Q: An exposed phenylalanine marks this site on a Rieske (2Fe-2S) domain-containing protein from Phyllobacteriaceae.

The target sequence is: MSNNSNWIKALSVTDVPKNDVKRWDYGTKSFAIFRTAEDRCYATDDTCTHEHARMSDGFVMNHTIECPRHAGSFDFRTGEALNPPACINLKTYATKIEDGVIYVDVG

The binder, a nanobody, starts as: QLQLVESGGGLVQAGGSMRLSCAASGFVSIDMAGWHRQAPGKQRELVAKIGGLKTEYDDSVKGRFTISRDNTKNTVYLQMNSLKVEDTAVYYCAAIVVRGGVATRYWGQGTQVTVSS

Modelled complex:
């Protein structure tokens, strides 16, 4: 199957502060779940690509997340690495909101 | 463990300037710090952050606010210039300390900034 969706119930929208990020663990993986001021949600891997630090422990500003151990930053909507030392994009995951609950396609 | 105490808030006229201070008590290496604000009826938002060699600002304050830190005093500052009524909020200092792969976020109690027209 070329389209291997696997939608998992993650967090309530209210569990994620607006303009902020929250860690969500599923199986052996950790995810960073973001909530914008407009109540859109996004998901990325939680592990910083260059360090042992977690993206969910960083600061969110506009649509960017900065790794708390260094100045590397990413657009959390696309995973794009925006400045050094970040040079490898974050993996992103599709999300949807149904009845106030965030679902993540871990797929 | 780590306590953050904000000071410097108060009443100021639009167009004025104000400097907020956030003193961290105890000897702790801070990995990242930021200033958040919360206006009445609004969500708390990060307006400035400093980590490593970089500073970043929310678009609403860029060019008007400057975050800085003095490591010898373990203090973080927010210089606010060209203040607008829309800047009225409680301002909170936040710090992130990472030890042994575990990050802890600390919050101050907040300081009120009121900008009058």
């Amino acid at each position: 199957m070329s389209n291997n969706s696997n939608w998992i119930k993650a967090l309530s929208v209210t569990d994620v502060p607006k303009n902020d990020v929250k860690r969500w663990d599923y199986g052996t993986k950790s995810f960073a779940i973001f909530r914008t001021a407009e109540d859109r949600c996004y998901a990325t891997d939680d592990t910083c690509t260059h360090e042992h630090a977690r993206m969910s422990d960083g600061f969110v500003m506009n649509h960017t997340i900065e790794c708390p151990r260094h100045a590397g930053s990413f657009d959390f909507r696309t995973g794009e690495a925006l400045n050094p030392p970040a040079c490898i994009n974050l993996k992103t995951y599709a999300t949807k909101i149904e009845d106030g609950v965030i679902y993540v396609d871990v797929g | 463990q780590l306590q953050l105490v904000e000071s410097g808030g108060g009443l100021v006229q639009a167009g004025g300037s104000m400097r907020l201070s956030c003193a961290a008590s105890g000897f702790v290496s801070i990995d990242m710090a930021g200033w958040h604000r919360q206006a009445p009826g609004k969500q708390r938002e990060l307006v400035a952050k400093i980590g490593g060699l970089k500073t970043e600002y929310d678009d609403s304050v860029k060019g008007r606010f400057t975050i800085s830190r003095d490591n010898t005093k373990n203090t973080v500052y927010l210089q606010m210039n060209s203040l607008k009524v829309e800047d009225t909020a409680v301002y909170y200092c936040a710090a992130i300390v990472v030890r042994g792969g575990v990050a802890t976020r600390y919050w101050g109690q907040g300081t009120q900034v009121t900008v009058s027209s």

With each chain numbered sequentially, how do they meet?

A: The phenylalanine is target F59, on a strand. Binder M32, H36, L46, K49, A94, I96 and R105 gather around it, while salt bridges reach target D20, E66 and R69. These structures, like every gain, loss or tie that follows, are computed rather than measured.

Q: The first variant combines K49->E and G51->P in CDR2. Binder K49 forms a salt bridge with target E66, lies against F59 and M61, and hydrogen-bonds to the F59 backbone. G51 has no steady contact. What happens?

A: It ranks worse, so the start remains the parent sequence, on which the next variant is built. No reliable pose emerges. Glutamate may repel target E66, and proline may distort the loop.

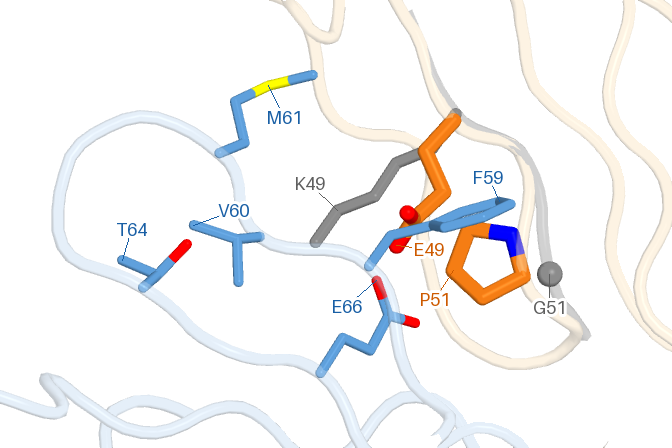
K49->E and G51->P overlaid on the parent pose near target F59, M61 and E66, with old side chains gray, new ones orange and target residues blue. Here and below, any dashes link polar atoms that lie close in one sampled model; the text follows the consensus of the predictions, so the two can differ.

Q: What about K54->R and E56->G, also in CDR2? Binder K54 rests on target A71, and E56 sits near target E66.

A: The pair is predicted to improve binding and enters the parent sequence. Binder R54 meets target N83 and hydrogen-bonds to the P84 backbone, while G56 grazes M61. Relief of repulsion between the glutamates plausibly contributes, though neither mutation is isolated.

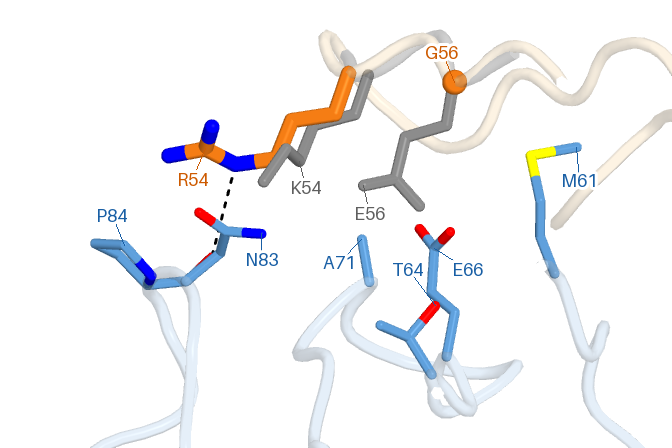
K54->R and E56->G with target M61, E66, A71, N83 and P84.

Q: In CDR3, I96 lies against target G58, F59 and P68, while R99 has no regular partner. How do I96->H and R99->D fare?

A: They rank far worse and are dropped. The variant cannot be placed with confidence. A polar histidine may suit this nonpolar patch poorly, but the charge reversal could matter too.

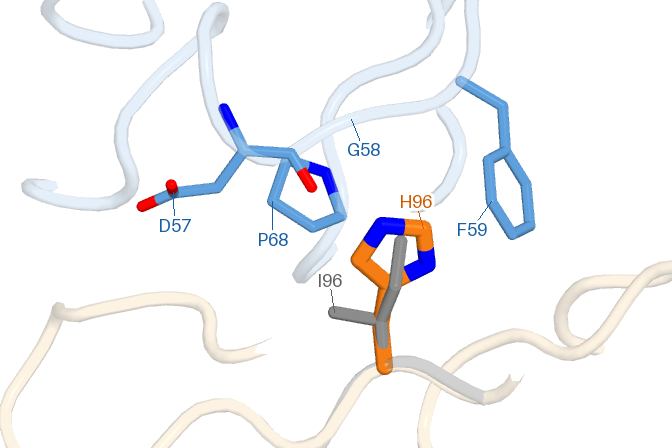
I96->H overlaid on the parent pose beside target G58, F59 and P68.

Q: And I96->Y alone, at that same patch?

A: It is expected to hurt greatly, so I96 stays. The pose is uncertain, but tyrosine's large ring probably does not fit the space that isoleucine fills.

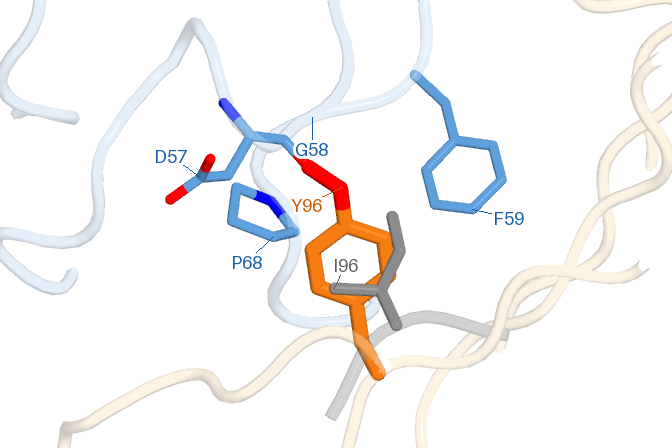
I96->Y beside target G58, F59 and P68.

Q: Take A33->V in CDR1 with R105->L in CDR3. A33 only brushes target F59, while R105 leans on it and hydrogen-bonds to the target G58 backbone. What results?

A: This variant is superior by the score and becomes the parent sequence. L105 keeps the F59 contact without the hydrogen bond, V33 remains marginal, and binder A94 loses its contact with F59. A nonpolar side chain may be the better neighbor for that ring.

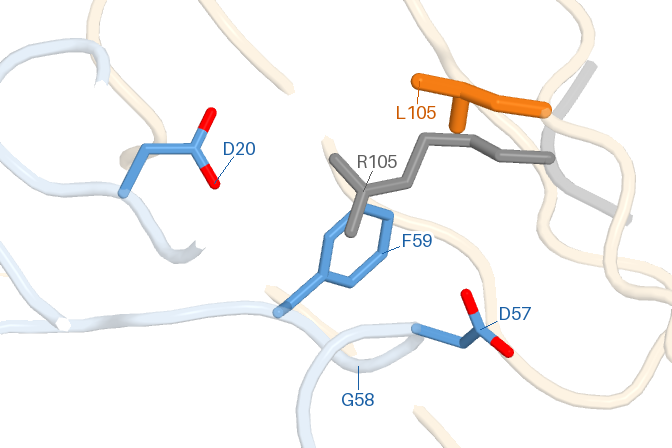
R105->L with target D20, G58 and F59.

Q: What of I96->V with V98->L in CDR3? I96 touches target G58, F59 and P68, and V98 touches P68 and R69.

A: Binding is predicted to weaken sharply, and neither is kept. No dependable pose is found. Both mutations preserve hydrophobicity, which suggests that size and shape matter at one or both positions.

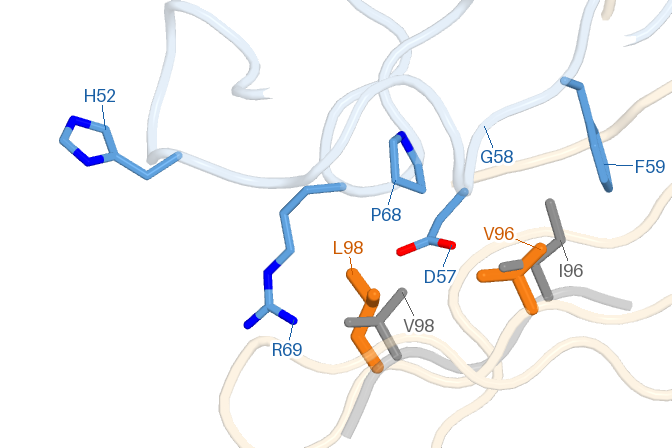
I96->V and V98->L with target G58, F59, P68 and R69.

Q: Suppose V33->A comes with L105->K. V33 skims target F59, and L105 sits against it.

A: That ranks far worse, leaving the parent sequence unchanged. K105 touches F59, hydrogen-bonds to the G58 backbone and forms a salt bridge with target D20, as does binder R44. Binder A94 and A103 gain contacts, but D31 loses its bridge to target R69. The cost of partly burying a charge beside F59 may outweigh the additions.

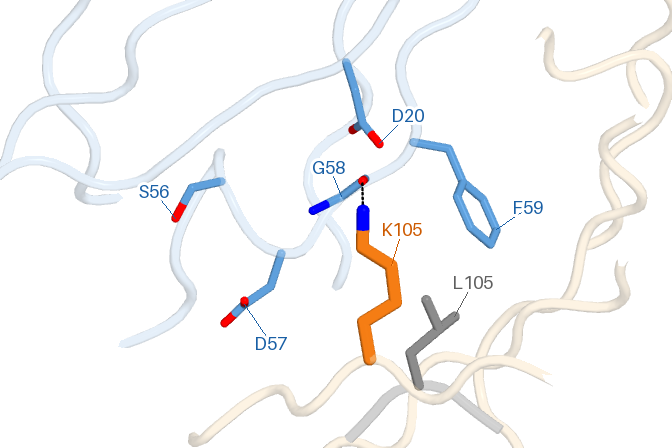
L105->K with target D20, G58 and F59.

Q: What does V33->A do by itself, given valine's faint contact with target F59?

A: It ranks about the same, and V33 is retained. Alanine is just as peripheral. This points to position 105 as the source of both the earlier gain with leucine and the loss with lysine.

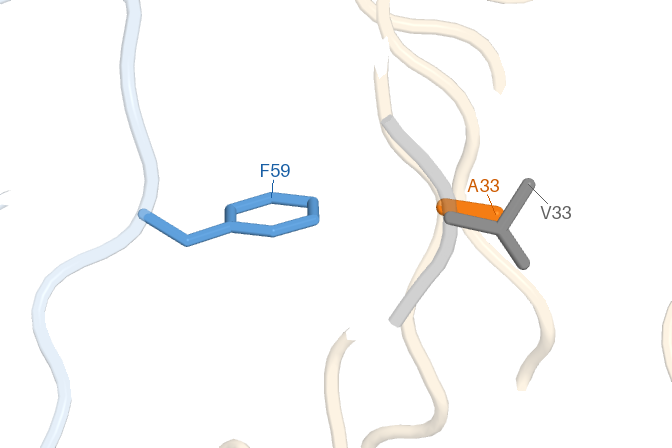
V33->A beside target F59.

Q: How about R54->Y with I96->P? Binder R54 contacts target N83 and the P84 backbone, and I96 covers G58, F59 and P68.

A: The combination is predicted to impair binding severely and is set aside. Its placement is unresolved. Proline restricts the backbone and removes an amide hydrogen, which could disturb CDR3, although tyrosine may share the blame.

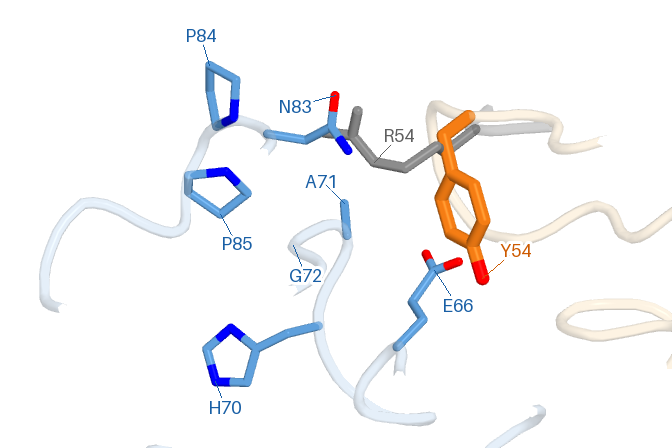
R54->Y overlaid on the parent pose near target A71, N83 and P84.

Q: Another variant pairs R54->T with G101->D in CDR3. Binder R54 has those same contacts, and G101 lightly touches the target's H52 and R54. Does the ranking move?

A: Hardly, and the parent sequence stands. T54 hydrogen-bonds to target E66 instead, while D101 just reaches H52. One polar contact may substitute for another, or the mutations may offset each other.

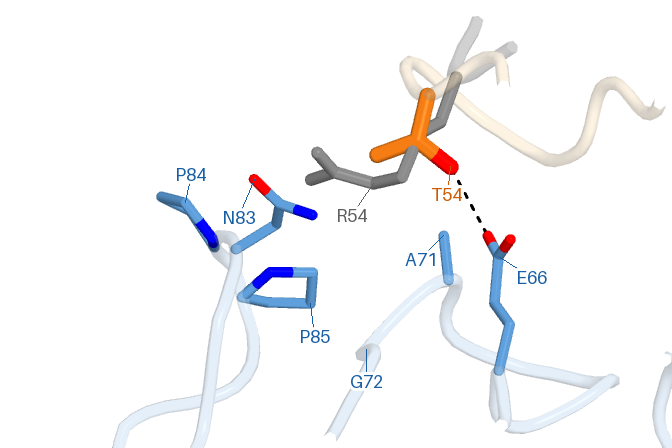
R54->T with target E66, N83 and P84.

Q: A103 in CDR3 rests against target D57. What does A103->G do?

A: It is expected to help, and it joins the parent sequence. The G103 backbone hydrogen-bonds to D57, and binder V102 now settles against target R54. Losing the methyl group probably lets the loop approach more closely or bend more favorably.

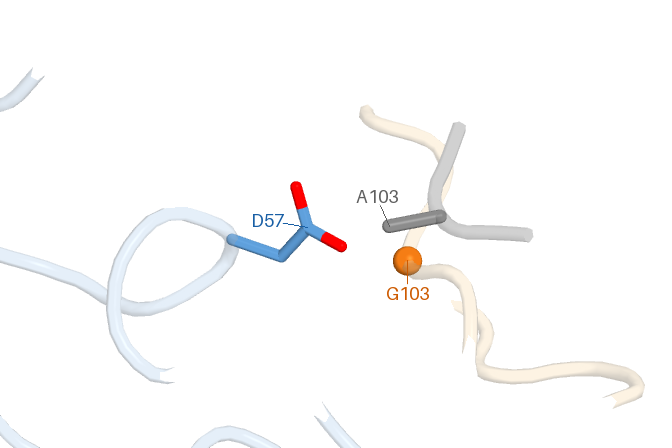
A103->G beside target D57.

Q: V33 and G34 in CDR1 both make only glancing contact with target F59. What follows from V33->I and G34->Q?

A: The variant is far inferior by the score and is discarded. There is no trustworthy pose to inspect. Glutamine may crowd a space that only had to hold glycine, though the larger isoleucine cannot be excluded.

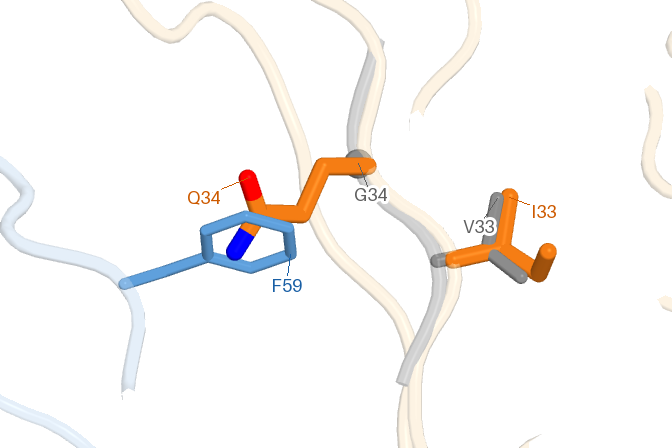
V33->I and G34->Q overlaid on the parent pose beside target F59.

Q: Consider D58->Q in CDR2 with I96->L. Binder D58 brushes target M61 and N62, and I96 now lies on target G58 and F59.

A: Together they are expected to hurt badly, so the parent sequence holds. The binding geometry is uncertain. Leucine has isoleucine's volume but branches differently, so a strict shape requirement at 96 would fit, with the role of Q58 unknown.

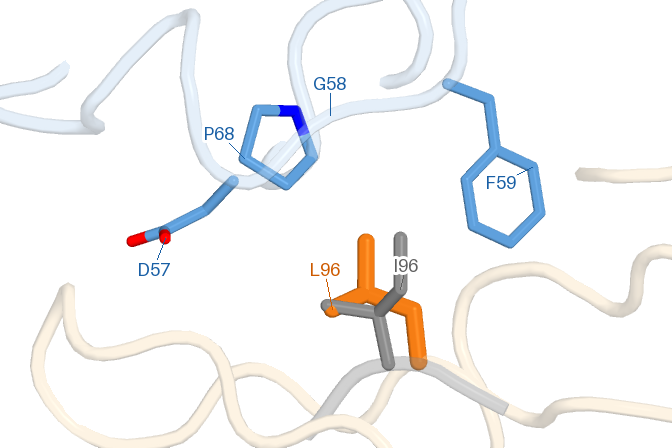
I96->L with target G58, F59 and P68.

Q: And V33->A with G56->A? V33 grazes target F59, as G56 does target M61.

A: This ranks far worse and is not carried forward. Both contacts stay faint, and binder K49 even regains a hydrogen bond to the F59 backbone, so the contacts do not explain it. Since V33->A alone is neutral in an earlier parent sequence, suspicion falls on losing glycine at 56.

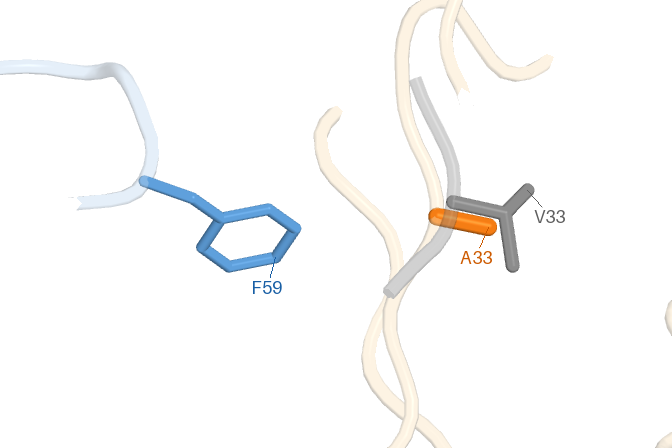
V33->A next to target F59.

Q: Binder G52 in CDR2 has no consistent target contact. What is predicted for G52->R?

A: Essentially no change, so glycine stays. R52 lies against target R69 and binder L53 reaches target A71, while binder Q43 loses target K18. These shifts at the rim may cancel out.

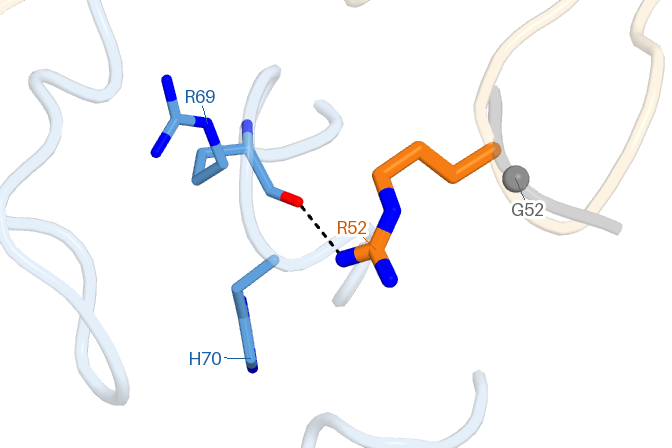
G52->R with target R69 and H70.

Q: What about R54->G with V98->L? Binder R54 rests on target N83, and V98 on P68 and R69.

A: They are predicted to weaken binding greatly, and both are left behind. G54 has no stable contact, while L98 keeps valine's partners. The lost N83 contact may matter, but V98->L also appears in another heavily penalized variant, so leucine may fit poorly.

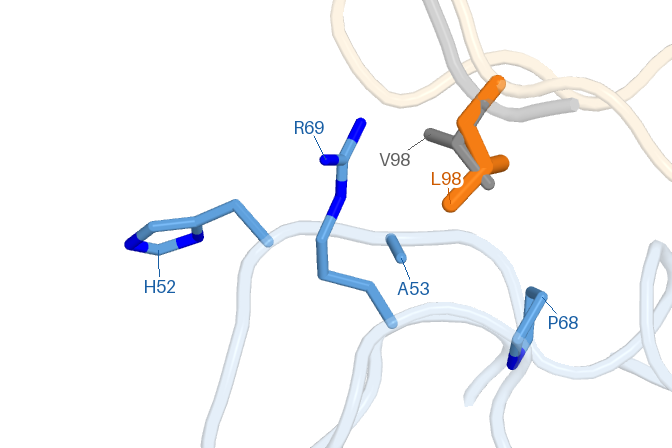
V98->L with target P68 and R69.

Q: How do Y57->L in CDR2 and G101->E compare? Binder Y57 skims target M61 and N62, and G101 skims target H52, A53, R54 and D57.

A: The variant ranks about level with the parent sequence, which is kept. L57 remains marginal. E101 meets target H52 and makes a backbone-to-backbone hydrogen bond with target R54. Target R69 gains a hydrogen bond from the binder's G100 backbone but loses its salt bridge with D31, perhaps an even trade.

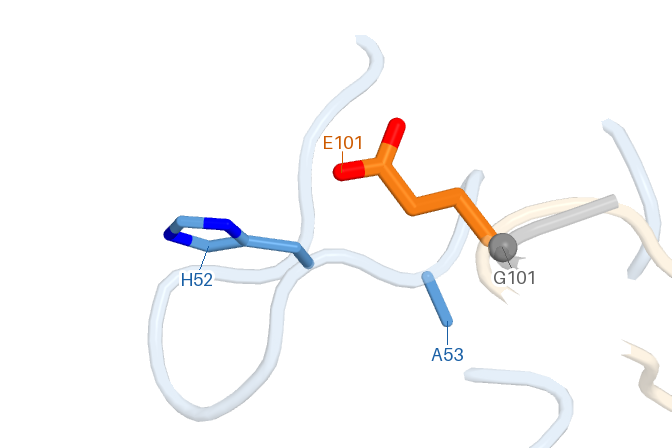
G101->E with target H52 and A53.

Q: Which design ranks best overall?

A: The one carrying A33->V, K54->R, E56->G, A103->G and R105->L. It ranks far better than the start, and its predicted interface is moderately confident.

Its sequence is: QLQLVESGGGLVQAGGSMRLSCAASGFVSIDMVGWHRQAPGKQRELVAKIGGLRTGYDDSVKGRFTISRDNTKNTVYLQMNSLKVEDTAVYYCAAIVVRGGVGTLYWGQGTQVTVSS

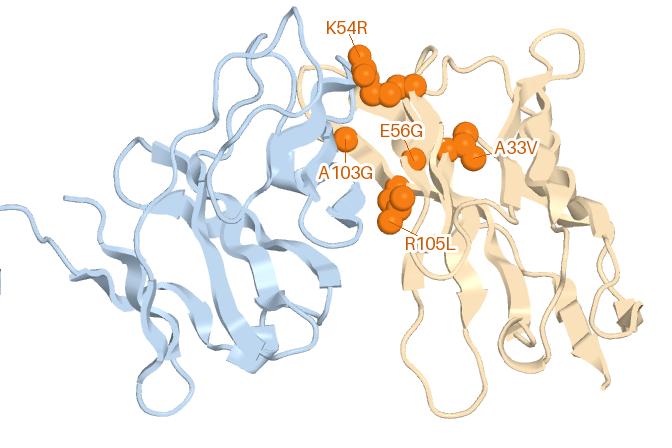
The whole final complex, with the target pale blue, the binder pale orange and side chains that differ from the start as orange spheres.

Q: What does this target want from a binder?

A: The predictions favor a largely nonpolar cradle around target F59, made of binder M32, H36, L46, I96 and L105, with V98 on target P68 and R69. At 105, leucine is preferred to arginine or lysine despite their extra polar contacts. Every variant replacing I96 ranks far worse, although only tyrosine is examined alone.

Around that core, the favored design pairs binder D31 with target R69 and binder K49 with target E66. It has glycine at 56, and another at 103, whose backbone reaches target D57. Binder positions 52, 57 and 101 appear more tolerant, and 33 accepts alanine or valine.

The predictions argue against positive charge at 105 and reshaping 96. More tentatively, since the evidence comes from paired mutations, they also disfavor acidic residues facing target E66 and larger side chains at binder positions 34, 56 and 98.